# Mutating a minibinder against a response regulator

The target is a response regulator transcription factor, and the binder is a helical protein of 76 residues.

Target sequence: MEHQQYKCMIIDDEPASHYVLQSYIEKNANLQLVKQCYNALEAMDYIRLHPVDLIFLDIDMPQMSGIEFLESIPQAPKTILTTAHSQYALKSYDYGVLDYLLKPISFPRFIKAIERFLSLYLPQEVELPPLGIQLKVGKETIEIQQDTINYIQSYGNYVKVFTCEKVHIVTTTTQEIVSLLAAQHFLRIHKSYVVNLTKITAYTEQDVSIQGVQIPIGITYKRELYNRLDKVE

Starting binder: SAEELLEKVNDKRFKMMKIAKKAGVSEDELAKKVKEAIKGLVENGIENEEAFEKAMKKLEEIERELREKLREKKAQ

The predicted pose of the binder on its target:
Amino acid sequence: MEHQQYKCMIIDDEPASHYVLQSYIEKNANLQLVKQCYNALEAMDYIRLHPVDLIFLDIDMPQMSGIEFLESIPQAPKTILTTAHSQYALKSYDYGVLDYLLKPISFPRFIKAIERFLSLYLPQEVELPPLGIQLKVGKETIEIQQDTINYIQSYGNYVKVFTCEKVHIVTTTTQEIVSLLAAQHFLRIHKSYVVNLTKITAYTEQDVSIQGVQIPIGITYKRELYNRLDKVE
Amino acid sequence: SAEELLEKVNDKRFKMMKIAKKAGVSEDELAKKVKEAIKGLVENGIENEEAFEKAMKKLEEIERELREKLREKKAQ
Repeated sequence: MEHQQYKCMIIDDEPASHYVLQSYIEKNANLQLVKQCYNALEAMDYIRLHPVDLIFLDIDMPQMSGIEFLESIPQAPKTILTTAHSQYALKSYDYGVLDYLLKPISFPRFIKAIERFLSLYLPQEVELPPLGIQLKVGKETIEIQQDTINYIQSYGNYVKVFTCEKVHIVTTTTQEIVSLLAAQHFLRIHKSYVVNLTKITAYTEQDVSIQGVQIPIGITYKRELYNRLDKVE
Repeated sequence: SAEELLEKVNDKRFKMMKIAKKAGVSEDELAKKVKEAIKGLVENGIENEEAFEKAMKKLEEIERELREKLREKKAQ
């Protein structure tokens, strides 16, 4: 499977809104704009016949509002509402929308909404291709799938990457290897250790357990680790 | 400001959506709980301080229930 692209639609009666959102969507490699609809009926017709993962839905449309559109579609796609009026955003939470965007839509706010969308799909039961990273092991460069990594132990100018099958000795710094890893799954919890959060089987105030190995938690790392563990557990 | 208060509600909602997914709680079930929790806030407006505090307390209670359900699922 090549790069994952989520099919999205824009549903808005104003051409200016389409320009802005289209420009933002085109800058994101994870999104594919498959349809632009200028009223709710066009959108209902399209969604009935075609799979759509994400919609950008204007609340203030003539004849049928974005709220009425959500009420009329069972199991609507994930929805990000757009509006010029903040009072409508609060009402929209009744309908389980993912996020809202106040017009005029800034690019940073758009990116935050997309990151929220992607985070619902990526971390857990999603059958994504394993993320591979390129690591230098001795004179060779190998590709290691991140989901096989249990933890990483630092030794200054090299690290040991502990996988379920074997240990790889990699000439790199801790900072460099962390920059290659998916931040939602890997966290530095000690000056000498980076762990795969999905592999933790138990923890205490002083250590975490991964495959029966106790890994110490550094004092300065505890707050972030506990915050991350609350989100997982 | 109204936007800041809306972001606080939205951040809490999103956190609960992630926990609910892990706990096996459907999006519909969560949306119904959120709807009831924020009903007073919708009726009185986002800048009503008393309604906002009440809504946030109800949302926190829902989050606590979701975390308990997630803990029970992991104990199985």

Every structure and binding outcome here comes from prediction, and none from measurement.

The binder's first helix lies across the target's Leu90, Tyr93, Leu98 and Tyr100, and forms salt bridges with target Arg109, Lys112 and Arg116. Its second helix also rests against Leu90 and Tyr93. Each mutant is built from, and compared with, the best design so far, called the baseline.

## 1. L6Y+K58G

Binder Leu6 sits against the target's Ser86, Ala89 and Leu90, while Lys58, in the third helix, has no lasting contact. The modelled variant may well bind more tightly than the baseline, and replaces it.

Tyr6 keeps Ser86 and Leu90, gives up Ala89 and reaches target Gln87 and Tyr100. Gly58 stays off the interface. The broader ring probably covers this partly polar patch better, though the two mutations cannot be separated.

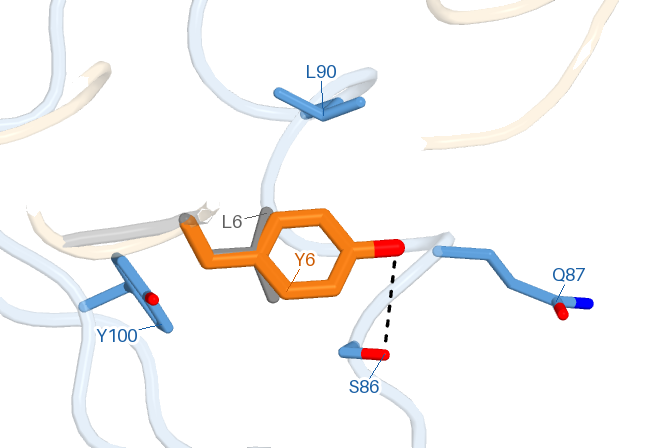
L6Y beside target Ser86, Gln87, Leu90 and Tyr100, with the old side chain gray, the new one orange and target residues blue. Here and below, any dashes link polar atoms that lie close in one sampled model; the text goes by what most predictions agree on, which may be fewer bonds.

## 2. F14I+V42L

Binder Phe14 lies against target Leu98, Arg116 and Leu120, and Val42 touches target Leu90. At first pass, the pair seems to hurt predicted binding badly, so the baseline stays.

No reliable placement emerges, leaving no new contacts to read. Either change in shape could spoil a close hydrophobic fit.

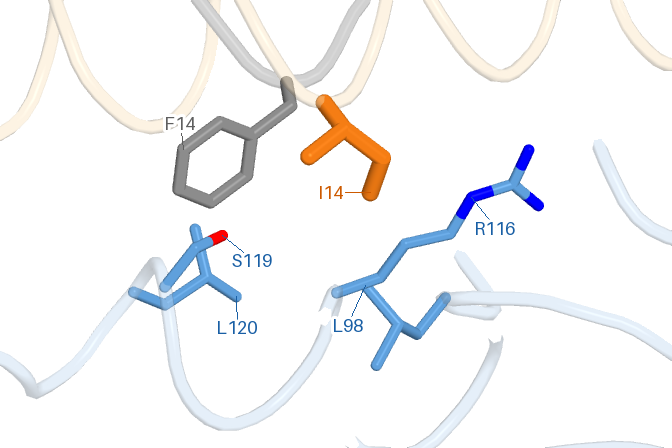
F14I with target Leu98, Arg116, Ser119 and Leu120.

## 3. L41F+E60R

Leu41, in the binder's second helix, leans on target Leu90, whereas Glu60 has no consistent partner. With both mutations in place, the binder is predicted to fall far short of the baseline, and they are dropped.

Phe41 only grazes Leu90, and Arg60 finds no partner. The binder shifts, its Tyr6 moving from target Ser86 toward Ser92 and Tyr93. The rigid ring may fit poorly where leucine sat.

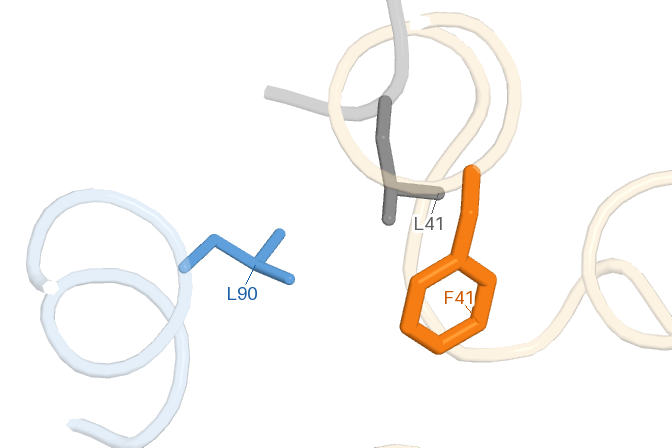
L41F beside target Leu90.

## 4. E7Q+R67F

Binder Glu7 forms salt bridges with target Arg109 and Lys112, and Arg67 makes no regular contact. This variant is predicted to bind far more tightly, and becomes the baseline.

Gln7 trades the salt bridges for packing and a hydrogen bond with target Tyr100. Phe67 meets Leu128 and Pro129 in a target loop. Elsewhere, binder Glu3 gains hydrogen bonds to target Ser86 and Tyr100, and binder Ile19 reaches target Val126. Both the polar network and the new hydrophobic contact plausibly contribute.

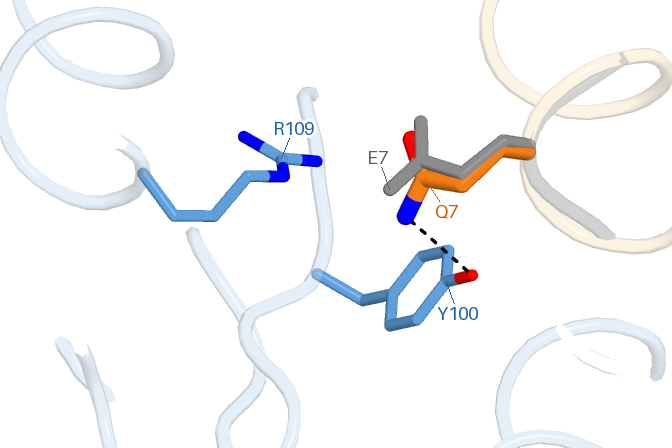
E7Q with target Tyr100 and Arg109.

## 5. Q7L+K8H

Binder Gln7 hydrogen-bonds to target Tyr100, while neighbouring Lys8 has no stable contact. A first look at the prediction suggests that the pair hurts binding, and it is set aside.

Leu7 still touches Tyr100, but its side chain cannot hydrogen-bond. His8 stays clear of the target. The missing bond is the likeliest cause, although His8 may play a part.

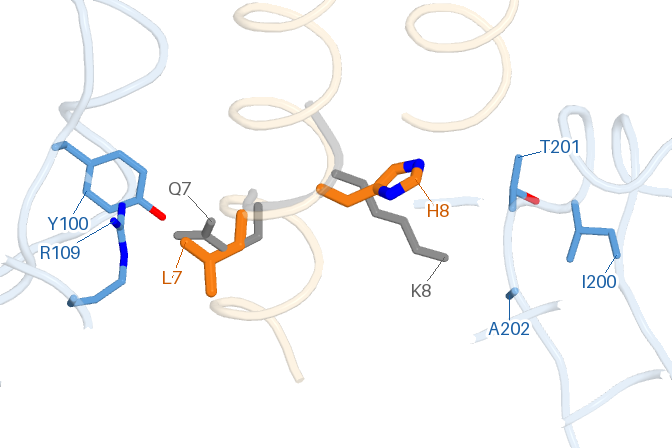
Q7L+K8H, with nearby target residues including Tyr100 and Arg109.

## 6. K22A

Binder Lys22 hydrogen-bonds to the backbone of target Gln124 and touches Val126. With K22A in place, the modelled binder appears to outbind the baseline, so the mutation is kept.

Ala22 retains Val126 and loses the hydrogen bond. The contacts alone do not explain the gain, but a small side chain may settle against this loop more easily than a long, charged one.

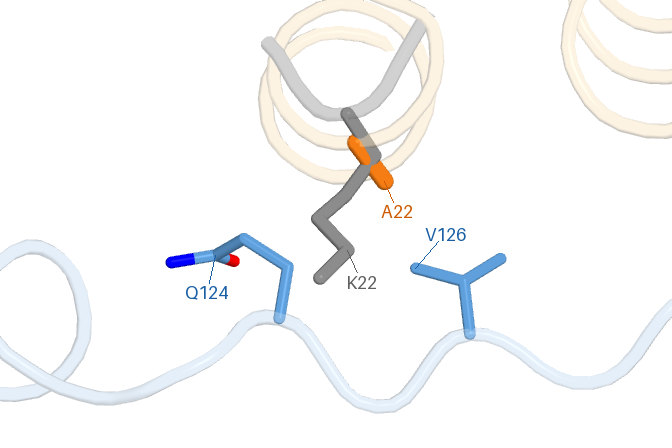
K22A beside target Gln124 and Val126.

## 7. A22N+K74F

Binder Ala22 rests on target Val126, and Lys74 just brushes target Val126 and Leu128. The variant is expected to bind less tightly than the baseline, and is discarded.

Asn22 still meets Val126, and Phe74 now lies against Leu128, so added contact is no guarantee of improvement. A polar amide may suit valine's surface poorly, but either mutation could be responsible.

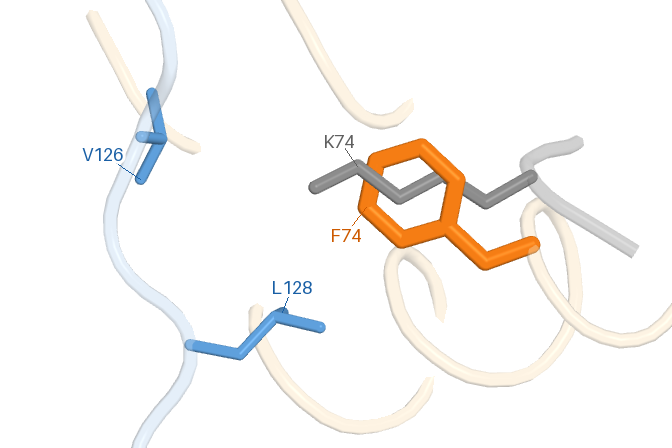
K74F with target Val126 and Leu128.

## 8. R71Y

Binder Arg71 stretches along target Leu128 and Leu131 and hydrogen-bonds to the backbone of Pro129. On a quick reading, R71Y seems to hurt predicted binding, and the baseline holds.

Tyr71 keeps both leucine contacts but loses the hydrogen bond. Arginine probably suits this loop because its stem packs while its tip reaches a backbone carbonyl.

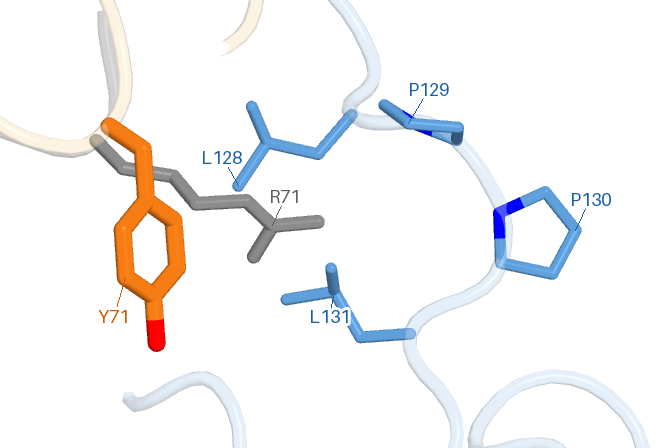
R71Y beside target Leu128, Pro129, Pro130 and Leu131.

## 9. I19A+L41N

Binder Ile19 contacts target Val126, and Leu41 contacts target Leu90. With these mutations in place, the binder is predicted to underperform the baseline by a wide margin, and neither is retained.

Ala19 hardly reaches Val126, and Asn41 loses Leu90. Hydrogen bonds from binder Glu3, Asn10 and Arg13 also disappear. Thinning the hydrophobic contact at both sites probably loosens the whole interface.

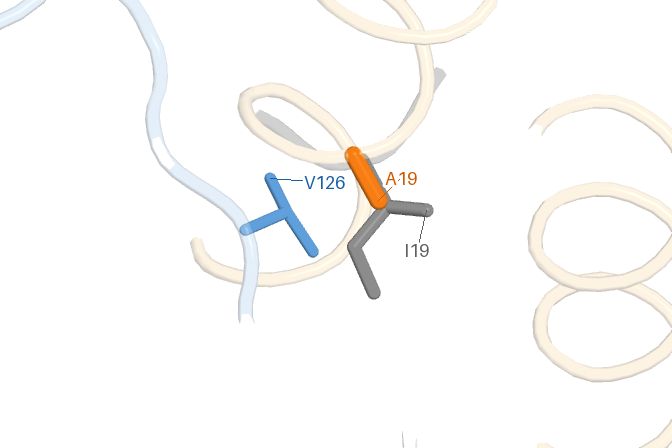
I19A beside target Val126.

## 10. Y6L+A22F

Binder Tyr6 covers target Ser86, Gln87 and Leu90, while Ala22 touches target Val126. The modelled variant may well bind much less tightly, so the baseline is unchanged.

Leu6 loses Gln87 and gains a backbone hydrogen bond with target Tyr93. Phe22 spreads over target Gln124, Glu125 and Val126. Meanwhile, binder Glu3 and Gln7 lose their bonds to target Ser86 and Tyr100, respectively. Losing one ring or crowding in another could each unseat the first helix.

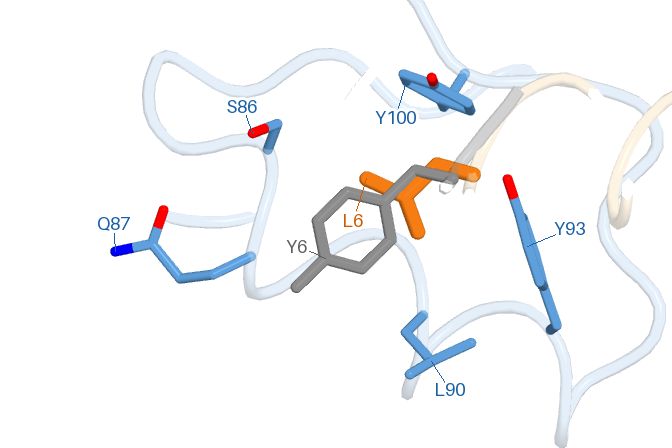
Y6L with target Ser86, Gln87, Leu90, Tyr93 and Tyr100.

## 11. Y6H+R71K

Binder Tyr6 lies on target Ser86, Gln87 and Leu90, and Arg71 holds the target loop from Leu128 to Leu131. At first pass, the pair seems to hurt predicted binding severely, and is dropped.

His6 keeps tyrosine's partners. Lys71 touches only Leu128, losing Leu131 and the bond to Pro129. As with R71Y, this points to a role for arginine's longer, hydrogen-bonding tip, though the smaller ring at position 6 may also cost something.

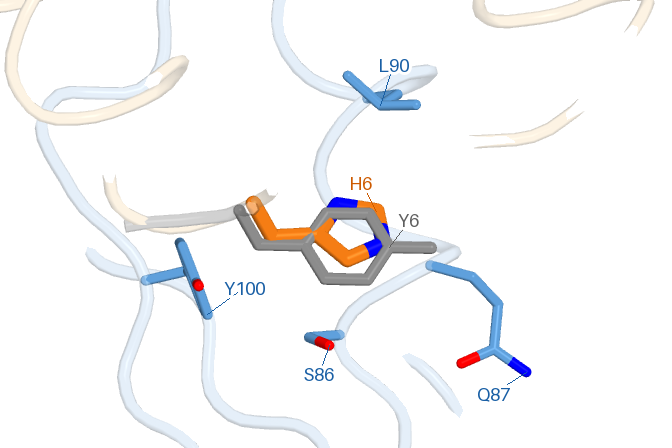
Y6H with target Ser86, Gln87, Leu90 and Tyr100.

## 12. E3Y

Binder Glu3 hydrogen-bonds to target Ser86 and Tyr100 and rests against Leu102. With E3Y in place, the binder's predicted binding falls far below the baseline, which stands.

Tyr3 keeps only Leu102, and binder Gln7 also loses its bond to Tyr100. Glutamate's carboxylate can accept bonds from both target hydroxyls, so it probably anchors a network that a bulky ring disrupts.

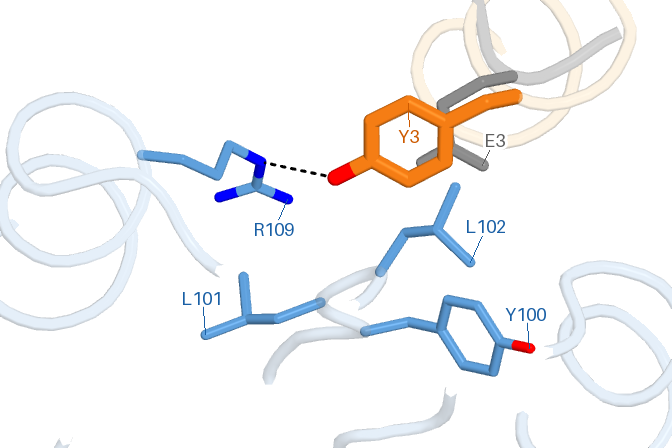
E3Y with target Tyr100, Leu101, Leu102 and Arg109.

## 13. M16L

Met16, in the binder's first helix, makes no sustained target contact. Taken alone, M16L is predicted to bind about as tightly as the baseline, and is not adopted.

Leu16 also stays off the target. Swapping similar hydrophobic residues away from the interface probably changes little.

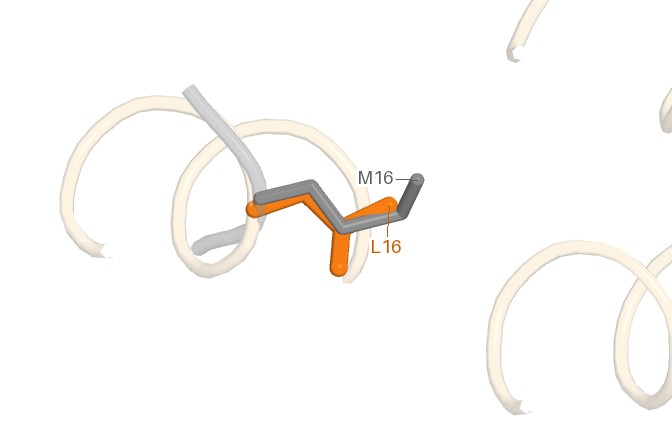
M16L, with no target residue close enough to draw.

## 14. F14I

Binder Phe14 sits against target Leu98 and Arg116. A quick look suggests that F14I alone greatly weakens predicted binding, so phenylalanine stays.

Ile14 has the same partners, yet binder Glu3 and Tyr6 both leave target Ser86. A flat ring may seat the helix in a way that branched isoleucine cannot. This mutation could account for mutant 2, leaving the effect of V42L unknown.

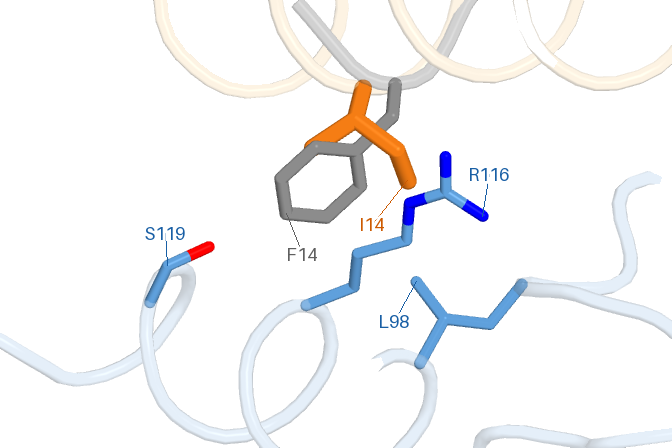
F14I with target Leu98, Arg116 and Ser119.

## 15. R13Q+K18E

Binder Arg13 lies against target Tyr93 and hydrogen-bonds to the backbone of Val97 and Leu98. Lys18 skims target Ser119, Gln124 and Val126. With both mutations in place, the binder is expected to trail far behind the baseline, and they are left out.

Gln13 keeps Tyr93 but loses the backbone bonds, while Glu18 remains peripheral. Glutamine's shorter reach is the likelier cause, although the charge reversal may contribute.

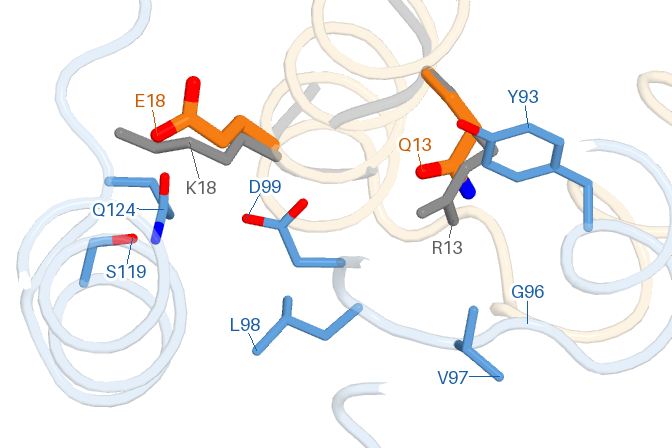
R13Q+K18E, with target residues including Tyr93, Val97, Leu98, Ser119 and Gln124.

## What this target wants from a binder

The best design is mutant 6, carrying L6Y, E7Q, K22A, K58G and R67F. It has a confidently modelled interface and is predicted to bind far better than the start.

Final binder: SAEELYQKVNDKRFKMMKIAKAAGVSEDELAKKVKEAIKGLVENGIENEEAFEKAMKGLEEIERELFEKLREKKAQ

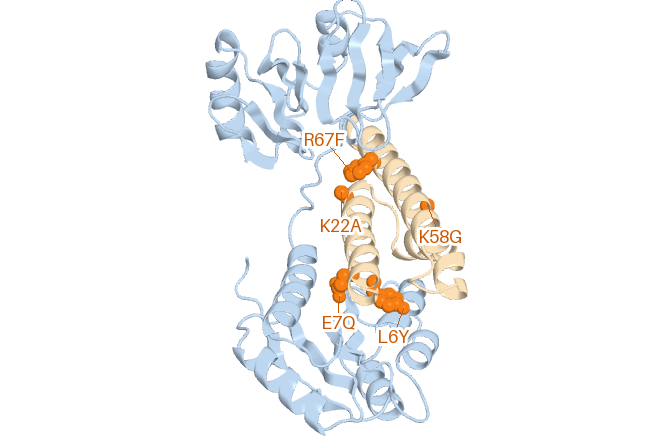
The final complex, with the target pale blue, the binder pale orange and side chains that differ from the start as orange spheres.

Along the binder's first helix, the predictions favor Glu3 and Gln7 for hydrogen bonds around target Tyr100, Tyr6 over target Leu90, Arg13 reaching the backbone of target Val97 and Leu98, and aromatic Phe14 against Leu98. Binder Asn10 and Asp11, never varied, add polar contacts with target Asp99, Lys112 and Arg116.

Beside target Leu90, the models favor aliphatic side chains such as binder Leu41. Against the target loop from Val126 to Leu131, they favor hydrophobic Ile19 and Phe67, small Ala22 and the long reach of Arg71. Support for Glu3, Phe14, Ala22 and Arg71 is firmest, because those positions were each changed alone.

The predictions argue against trading the hydrogen bonds at binder positions 3, 7, 13 and 71 for packing alone, removing the ring at position 14, or making position 41 bulky or polar.